An arginine stood out in this site, projecting from a strand beside a glycine-rich loop and a run of hydrophobic side chains. It belonged to the target, a peptidase inhibitor family I36 protein from Nonomuraea, and the binder facing it was an antibody Fv.

Target sequence: MPAPAWAAEHDGWCTYAELCVFEHENQVGGRHDYYNEDDSYDNDYLYYFWGSSPVISGTPVNDMTSSLSNGDDRCKAVLREHSHGGGLGLIIPYDTSGSGYVVNDLVPYGMNDFFSSHRWQDCF

Starting design: VH: EVKLVESGGGLVKPGGSLKLSCAASGFSLSKHTVSWIRQTPEKRLEWVATIIYVGSFTYYPDSVKGRFTISKDNARNTLYLQMSSLRSGDTALYYCTRYDSDTLGRDVWGQGTTVTVSS VL: DVLMTQTPLSLPVSLGDQASISCRSSQSSDEIGFVPDDEWYLQKPGQSPKLLIYKESERASGVPDRFSGSGSGTDFTLKISRVEAEDLGVYYCFQGNHGSQTFGSGTKLEIK

Modelled complex:
Amino acid sequence: MPAPAWAAEHDGWCTYAELCVFEHENQVGGRHDYYNEDDSYDNDYLYYFWGSSPVISGTPVNDMTSSLSNGDDRCKAVLREHSHGGGLGLIIPYDTSGSGYVVNDLVPYGMNDFFSSHRWQDCF
Amino acid sequence: EVKLVESGGGLVKPGGSLKLSCAASGFSLSKHTVSWIRQTPEKRLEWVATIIYVGSFTYYPDSVKGRFTISKDNARNTLYLQMSSLRSGDTALYYCTRYDSDTLGRDVWGQGTTVTVSS
Amino acid sequence: DVLMTQTPLSLPVSLGDQASISCRSSQSSDEIGFVPDDEWYLQKPGQSPKLLIYKESERASGVPDRFSGSGSGTDFTLKISRVEAEDLGVYYCFQGNHGSQTFGSGTKLEIK
């Protein structure tokens, strides 16, 4: 499904209604933004900021996530170990205020550098 | 052959403690997510605890959080459930189960060990 | 918190009939949590539960193709296309894909 203009995915900007994944803890380093569900992070690449603009790299997102934000205010995100929604998962709540539900460090959950796909679910 | 065998059940008074064991054979506990599931006298199945294979992280429902502790001893290939502050609602047949590493379904179950909490 | 509704509680059938069992939960967890997947189990008298379906729709090893699973969100269904005598017992759904891990109350499949 195409993203609305205000939530354009795959452009390195983490905006309202998007799941963003980050290379390092505390939302630092390369990132990738998703509006839709994604079956395979290994065909998506991290964006890095040069000045004020994100620039796509050759570094895959797959198994690189150390922090994330769920910017959706209606749907939970389930991130999974394997592509196509397989393996162990972690469910990430939403924040109805729209400021995003942030996980600054995935290490305490045992799932740092772990994820290869996500789904939206349990939407209000 | 892949097997799980529970032991350590018995009769305990309310407020008491008990430690269950689950001996695994035919596979390594270090490579599988493993759980305790209980079946009440009313035949309801209830999840009790999980220890995931990555980093030995543990998860519990609110009904047992703070009272029960799942642990494993990889050298002895044995899973444990330490129970404390037991209540009559904890009376059940306690199964240990493993998740299959490829499918994440609970493909191996023991025969269970009975815990009865009674005055 | 999470309520699991499994229907029906008792399902009398004739051999060869289709059977359908449904599960629905009320909501998922508001906290970050470990999520396995949705599963179906059969427990015969005096035995431990046995896995039939994992990942919502995948048959476990040795499960005949007359068993099928499907689902959407918090609703999921087990179907048996042609019931055989060996299918008797109590069926339990398990919902783990929503931040808590909850079994249904059970459906007793019995032959008329």
């Amino acid at each position: 499904m195409p993203a609305p203009a205000w939530a354009a995915e795959h452009d390195g900007w983490c905006t309202y209604a998007e799941l963003c994944v980050f290379e390092h803890e505390n939302q630092v380093g390369g990132r990738h933004d998703y509006y839709n569900e994604d079956d395979s992070y290994d065909n998506d690449y991290l964006y890095y900021f040069w000045g004020s603009s994100p620039v796509i790299s050759g570094t895959p997102v797959n198994d690189m996530t150390s922090s994330l934000s769920n910017g959706d205010d209606r749907c939970k995100a389930v991130l999974r170990e394997h592509s196509h929604g397989g393996g162990l998962g972690l469910i990430i709540p939403y924040d109805t205020s729209g400021s995003g539900y942030v996980v600054n460090d995935l290490v305490p959950y045992g799932m740092n550098d772990f994820f290869s796909s996500h789904r939206w679910q349990d939407c209000f | 052959e892949v097997k799980l065998v529970e032991s350590g059940g018995g009769l305990v008074k309310p407020g008491g403690s008990l430690k269950l064991s689950c001996a695994a054979s035919g596979f390594s506990l270090s490579k599988h997510t493993v759980s305790w599931i209980r079946q009440t006298p009313e035949k309801r199945l209830e999840w009790v605890a999980t220890i995931i294979y990555v980093g030995s992280f543990t998860y519990y429902p609110d009904s047992v959080k703070g009272r029960f502790t799942i642990s494993k001893d990889n050298a002895r290939n044995t899973l444990y459930l330490q129970m404390s502050s037991l209540r009559s609602g904890d009376t059940a047949l306690y199964y240990c189960t493993r998740y299959d590493s490829d499918t994440l379904g609970r493909d191996v179950w023991g025969q269970g060990t009975t815990v009865t909490v009674s005055s | 918190d999470v309520l699991m509704t499994q229907t029906p509680l008792s399902l009398p059938v004739s051999l060869g009939d289709q059977a359908s069992i449904s599960c629905r939960s009320s909501q998922s967890s508001d906290e970050i949590g470990f999520v396995p997947d949705d599963e179906w189990y059969l427990q015969k008298p005096g035995q431990s539960p046995k896995l039939l379906i994992y990942k919502e729709s995948e048959r476990a090893s040795g499960v005949p193709d007359r068993f099928s699973g499907s689902g959407s969100g918090t609703d999921f269904t087990l179907k048996i296309s042609r019931v055989e005598a060996e299918d008797l017992g109590v069926y339990y759904c398990f919902q783990g894909n929503h931040g808590s891990q909850t079994f249904g109350s059970g459906t007793k499949l019995e032959i008329k």

All structures were predicted, and every outcome came from comparing modelled interfaces, with nothing measured. Numbering ran sequentially along each chain, without an antibody scheme.

That arginine, target R80, formed a salt bridge with light-chain D37. The rest of CDR-L1 lay along target L88 to I91 and reached target K76, while CDR-L3 met target Q121 and D122. Heavy-chain CDR-H2 covered target E81, F114 and P108 to G110. Each candidate was built on the baseline, the best design so far, and its mutations were kept only if it improved on that design.

## Candidate 1: around target L88

In models of the complex, heavy-chain L104Q with light-chain G33K+F34L bound less favorably than the baseline. Heavy-chain L104 and light-chain F34 had both rested against target L88, and light-chain G33 had made a backbone hydrogen bond with target I91. The variant could not be placed reliably. Poorer hydrophobic cover of target L88 was a plausible cause, but no mutation was isolated.

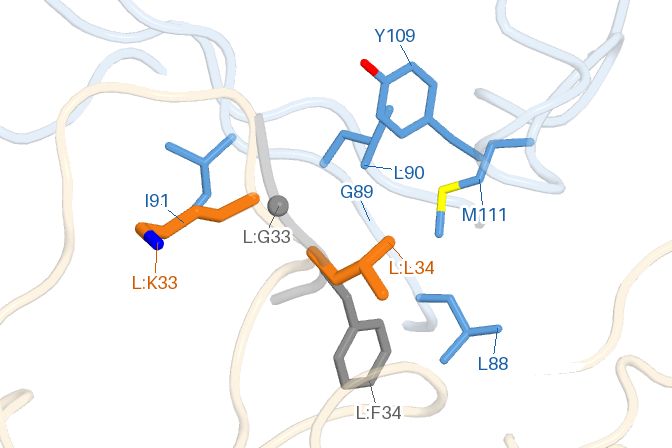
Light-chain G33K+F34L near target L88 to I91, with old side chains gray, new ones orange and target residues blue. Each close-up shows one of several predicted models, with close polar atoms joined by dashes; some don't hold up in repeat predictions, and the text doesn't count them.

## Candidate 2: CDR-L1 and CDR-L3

For light-chain F34V+N97Q+H98Y, the predicted verdict was strongly destabilizing for binding. Light-chain N97 had hydrogen-bonded to target R80 and Q121, and light-chain H98 to target Q121 and D122. No trustworthy arrangement emerged to show what replaced these bonds. Valine may also have been too short to cover target L88 as phenylalanine had.

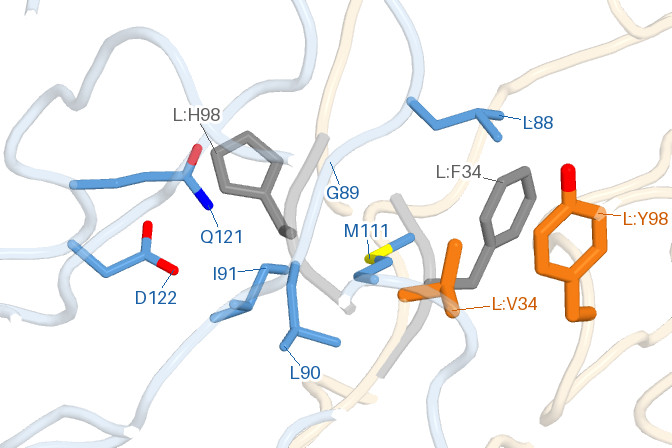
Light-chain F34V+H98Y with target L88, M111, Q121 and D122.

## Candidate 3: the CDR-L1 proline

Light-chain P36V was predicted to help binding greatly, and it became the baseline. The proline's backbone had hydrogen-bonded to target R80, whereas valine only grazed target R80 and L88. Nearby, light-chain Q27 settled against target D122 and light-chain V35 against target V78, although hydrogen bonds from light-chain S28 to target D122 and light-chain V35 to target R80 disappeared. Since valine touched so little, the gain probably came from freeing the loop of proline's backbone constraint.

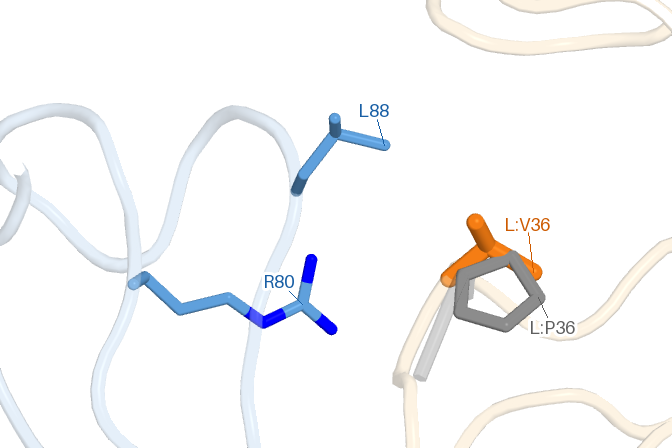
Light-chain P36V beside target R80 and L88.

## Candidate 4: a CDR-H3 serine

Heavy-chain S101E had no appreciable effect on predicted binding. Neither serine nor glutamate engaged the target consistently, so the added charge presumably had no partner.

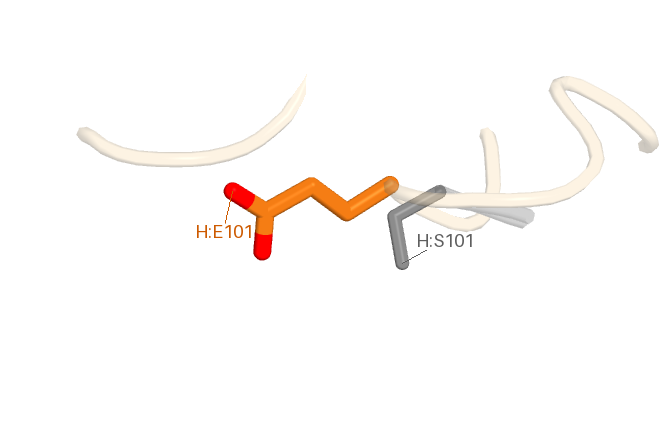
Heavy-chain S101E, with no target residue close enough to draw.

## Candidate 5: a CDR-H3 aspartate

The modelled heavy-chain D102E variant bound about as favorably as the baseline. Lengthening the acid left it, like aspartate, without a lasting target contact. Light-chain N97 lost a hydrogen bond to target Q121 at no evident cost.

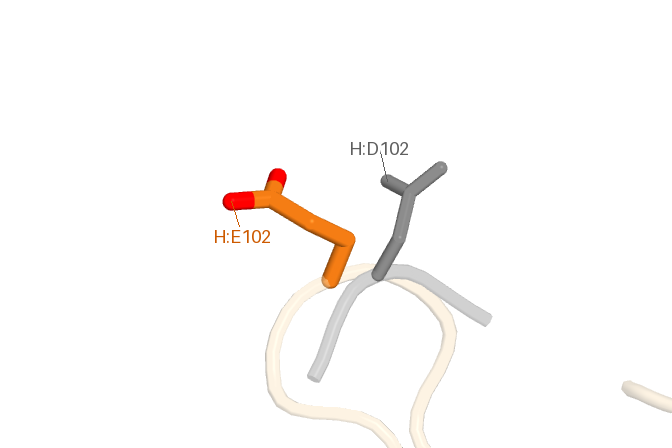
Heavy-chain D102E, with no target residue within drawing range.

## Candidate 6: CDR-H1, CDR-H2 and CDR-L1

Heavy-chain T33D+F57Y with light-chain I32G was computed to be severely destabilizing for binding. Light-chain I32 had nestled among target L90, I92, Y101 and Y109. Heavy-chain F57 had lain against target P108 and G110, and heavy-chain T33 had brushed target L88. The new complex was too uncertain to read. Stripping the side chain from a hydrophobic cluster seemed a likely cause, though an acid beside target L88 could have contributed.

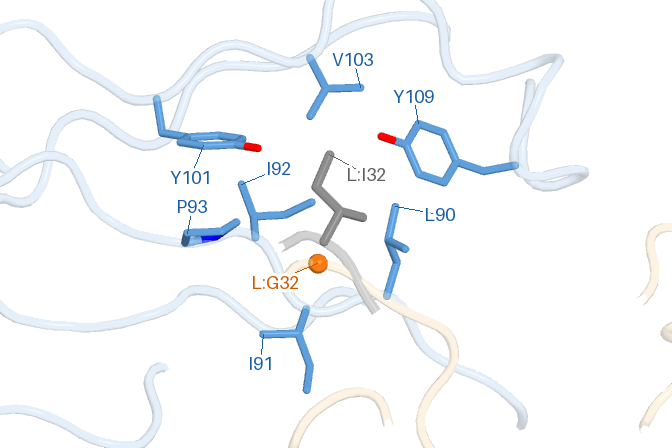
Light-chain I32G among target L90, I92, Y101 and Y109.

## Candidate 7: the CDR-H2 phenylalanine

The heavy-chain F57L mutation was neutral for predicted binding. Leucine covered target P108 and G110 just as phenylalanine had, suggesting that this surface did not require an aromatic ring.

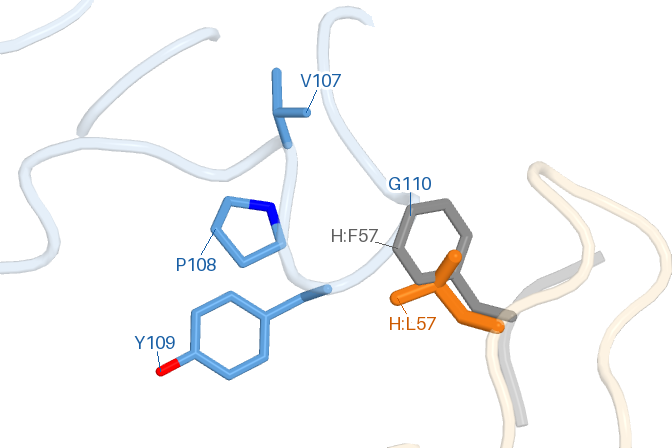
Heavy-chain F57L against target V107 to G110.

## Candidate 8: facing target E81

Heavy-chain Y53W made essentially no difference to computed binding. Tyrosine had hydrogen-bonded to target E81 and leaned on target E81 and L88, while tryptophan only skimmed them. Light-chain I32 also slipped off target I92. Apparently these contacts could be spared.

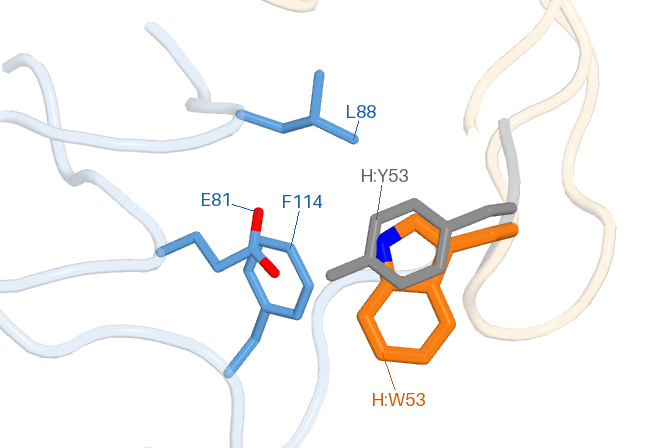
Heavy-chain Y53W near target E81, L88 and F114.

## Candidate 9: the CDR-L1 isoleucine

In the modelled complex, light-chain I32W bound less favorably than the baseline. Tryptophan kept isoleucine's contacts with target L90 and Y109 but exchanged target I92 and Y101 for I91 and P93. The broad, rigid indole probably could not sit where the compact aliphatic chain had.

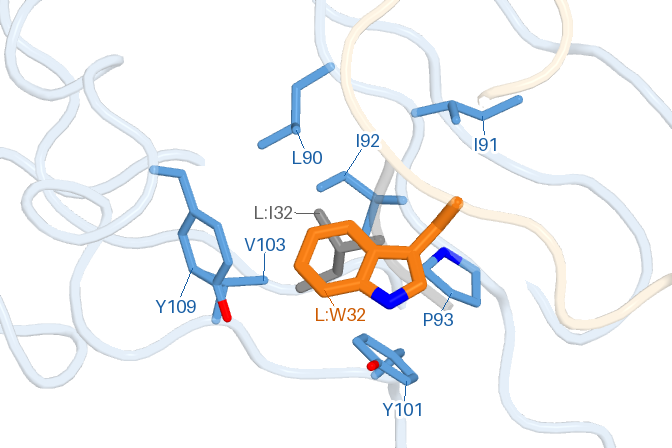
Light-chain I32W with target L90 to P93, Y101 and Y109.

## Candidate 10: a lysine in CDR-H2

The computed verdict on heavy-chain Y53K with light-chain S28V+V36I was neutral for binding. Lysine replaced tyrosine's hydrogen bond and packing with a salt bridge to target E81. Light-chain V28 gave up the backbone hydrogen bond to target K76, and light-chain I36 stayed as marginal to target R80 and L88 as valine had been. The effects may have cancelled, or each may have been small.

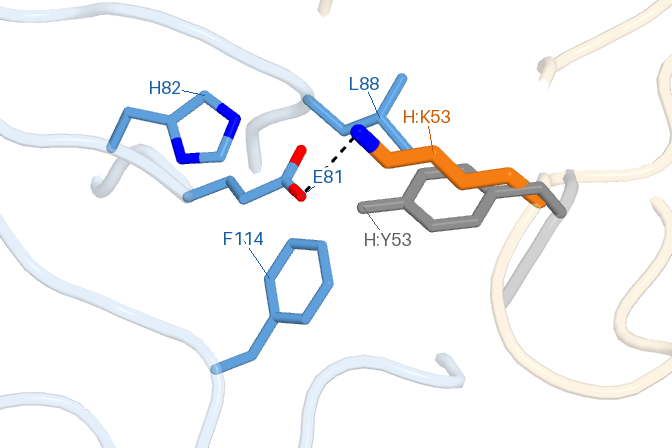
Heavy-chain Y53K near target E81, H82 and L88.

## Candidate 11: a histidine in CDR-H2

Heavy-chain Y59H with light-chain S28V+E31I was predicted neither to help nor to hurt binding. Histidine lost tyrosine's hydrogen bond to the target Y109 backbone, and light-chain V28 again let go of target K76. Light-chain I31, like glutamate, only brushed target I91 and P93, while light-chain I32 left target I92. Neither lost hydrogen bond appeared essential.

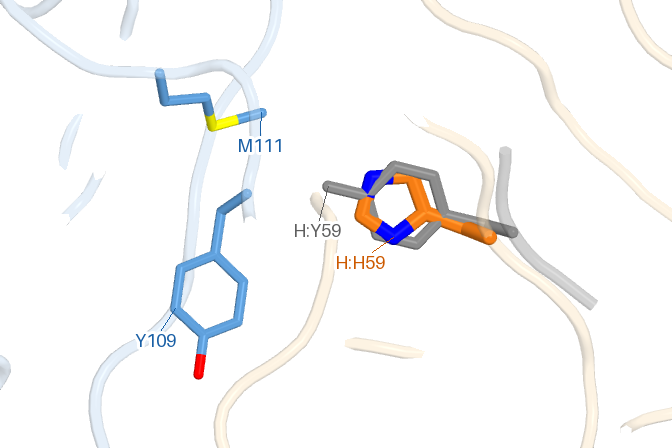
Heavy-chain Y59H beside target Y109 and M111.

## Candidate 12: a methionine in CDR-L1

Heavy-chain F57Y with light-chain E31D+V35M was unfavorable for predicted binding. Tyrosine spread across target V107 to G110 and hydrogen-bonded to the target V107 backbone, while light-chain D31 remained peripheral. Methionine kept valine's backbone bond to target G89 but lost target L90. Light-chain N97 also lost hydrogen bonds to target R80 and Q121, and light-chain H98 its packing against target D122. Methionine might have disturbed CDR-L3, but its effect was not isolated.

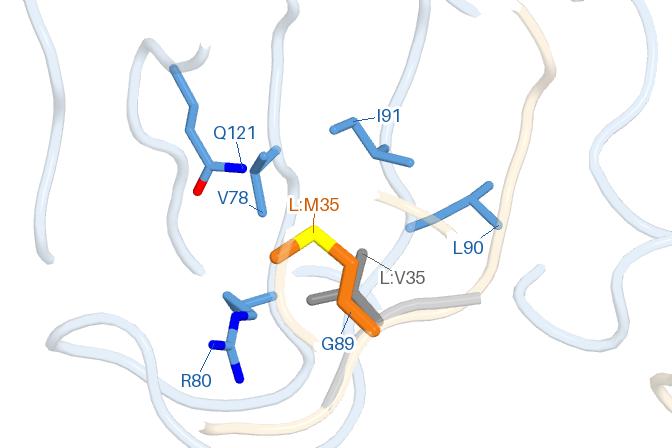
Light-chain V35M with target V78, R80, G89 to I91 and Q121.

## Candidate 13: around target Q121

As modelled, light-chain V35Y+N97H+H98K bound about as well as the baseline. Tyrosine kept valine's contacts and added packing and a hydrogen bond with target Q121, while the new CDR-L3 residues surrendered the bonds to target R80, Q121 and D122. Light-chain Q27 and S29 released target D122 and K76, respectively. In apparent compensation, heavy-chain D102 hydrogen-bonded to target H82 and G87, and light-chain D37 gained a salt bridge with target R119.

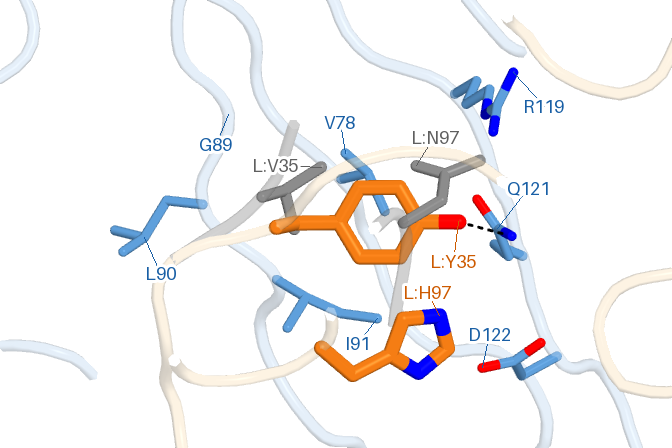
Light-chain V35Y+N97H near target V78, R119, Q121 and D122.

## Candidate 14: a leucine in CDR-L1

Heavy-chain Y59S with light-chain I32L+V36A came out neutral for predicted binding. Leucine preserved isoleucine's hydrophobic contacts and added target V103, and alanine's backbone hydrogen-bonded to target R80. Serine lost the bond to target Y109, light-chain V35 left target V78, and light-chain N97 lost a hydrogen bond to target Q121. Tolerance of alanine supported the idea that removing the proline had mattered more than adding valine.

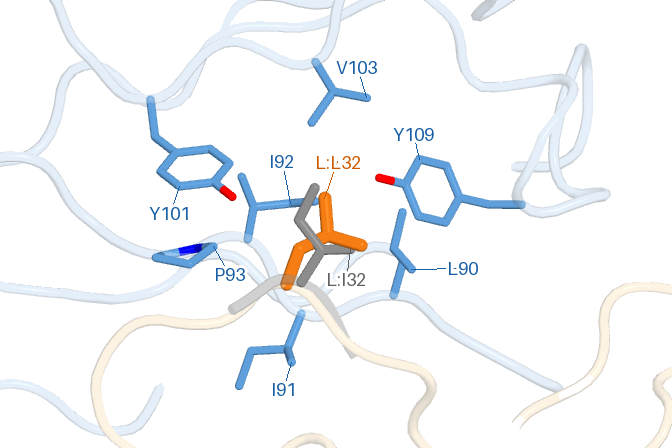
Light-chain I32L among target L90, I92, Y101, V103 and Y109.

## Candidate 15: a threonine in CDR-L1

Heavy-chain F57L with light-chain D37T+H98F was predicted to hurt binding badly. No dependable model of the complex resulted. The leucine alone had been neutral, which pointed toward the light-chain mutations. Threonine could not preserve aspartate's salt bridge with target R80, nor could a phenyl ring hydrogen-bond to target Q121 and D122. Because candidate 13 had tolerated losing the histidine, the salt bridge was the stronger suspect.

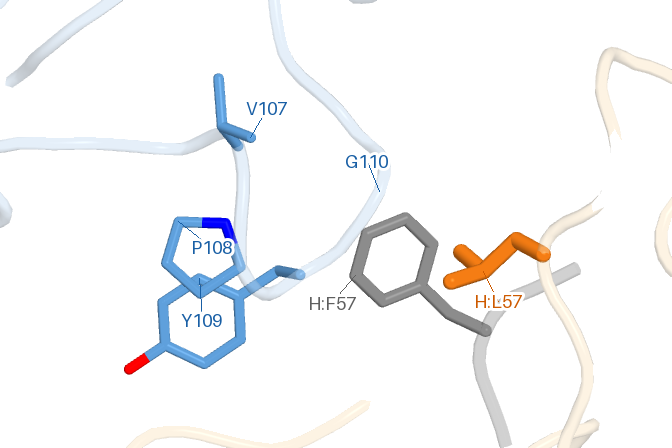
Heavy-chain F57L beside target P108, Y109 and G110.

## Candidate 16: glycines and an aspartate

Heavy-chain G55R with light-chain D30N+G33K was favorable for predicted binding and became the baseline. Where aspartate had only skimmed target P93 and Y101, asparagine lay against target P93 and Y94 and hydrogen-bonded to the latter's backbone. Lysine kept glycine's backbone bond to target I91 and added packing there. Arginine, replacing an uninvolved glycine, just grazed target G110 and N112.

Light-chain V35 shifted from target V78 and L90 toward R80, light-chain V36 gained a backbone bond to that arginine, and light-chain I32 left target I92. All the mutations made the binder more positive, which may have suited this acidic target, but none could be credited alone.

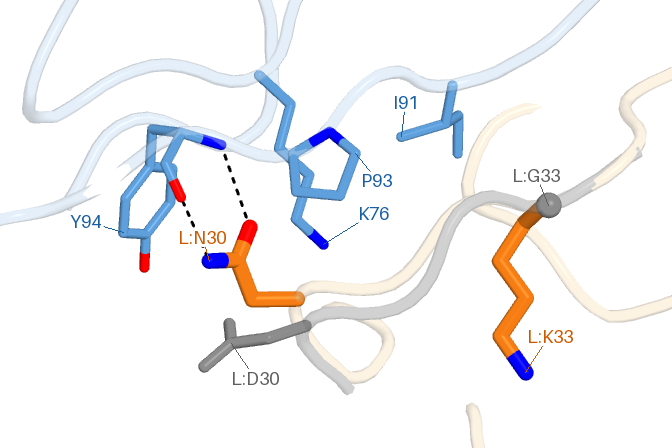
Light-chain D30N+G33K with target K76, I91, P93 and Y94.

## The resulting design

The best design carried heavy-chain G55R and light-chain D30N+G33K+P36V, and was predicted to bind far more favorably than the start.

Final design: VH: EVKLVESGGGLVKPGGSLKLSCAASGFSLSKHTVSWIRQTPEKRLEWVATIIYVRSFTYYPDSVKGRFTISKDNARNTLYLQMSSLRSGDTALYYCTRYDSDTLGRDVWGQGTTVTVSS VL: DVLMTQTPLSLPVSLGDQASISCRSSQSSNEIKFVVDDEWYLQKPGQSPKLLIYKESERASGVPDRFSGSGSGTDFTLKISRVEAEDLGVYYCFQGNHGSQTFGSGTKLEIK

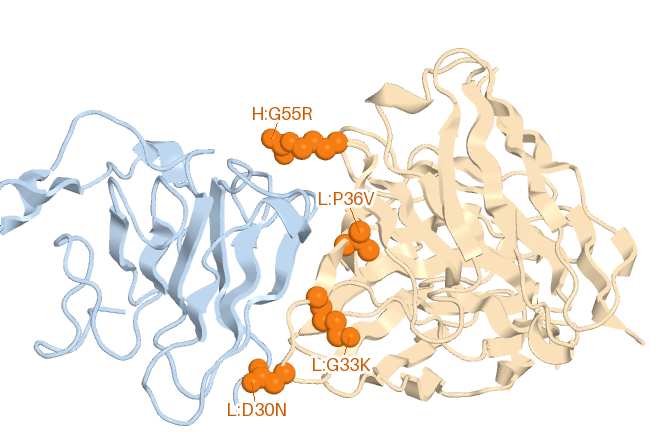
The whole final complex, with the target pale blue, the binder pale orange and the side chains that differed from the start as orange spheres.

The predictions favored an interface carried by CDR-L1, with light-chain positions 33 and 35 pairing backbone to backbone with target I91 and G89. Light-chain position 32 suited isoleucine or leucine against target L90, Y101 and Y109, and position 36 suited valine, with isoleucine and alanine tolerated in combinations. On evidence from combined mutations only, the models also favored light-chain D37 opposite target R80, hydrophobic light-chain F34 and heavy-chain L104 over target L88, and light-chain N30 and K33 together with heavy-chain R55. That lysine had also appeared in the unfavorable candidate 1, so it was no guarantee of improvement.

Heavy-chain positions 53, 57, 59, 101 and 102 accepted some substitutions without predicted gain. The models argued most directly against proline at light-chain position 36 and tryptophan at light-chain position 32, and more tentatively against glycine at the latter, thinning the cover of target L88, or removing the acid that faced target R80.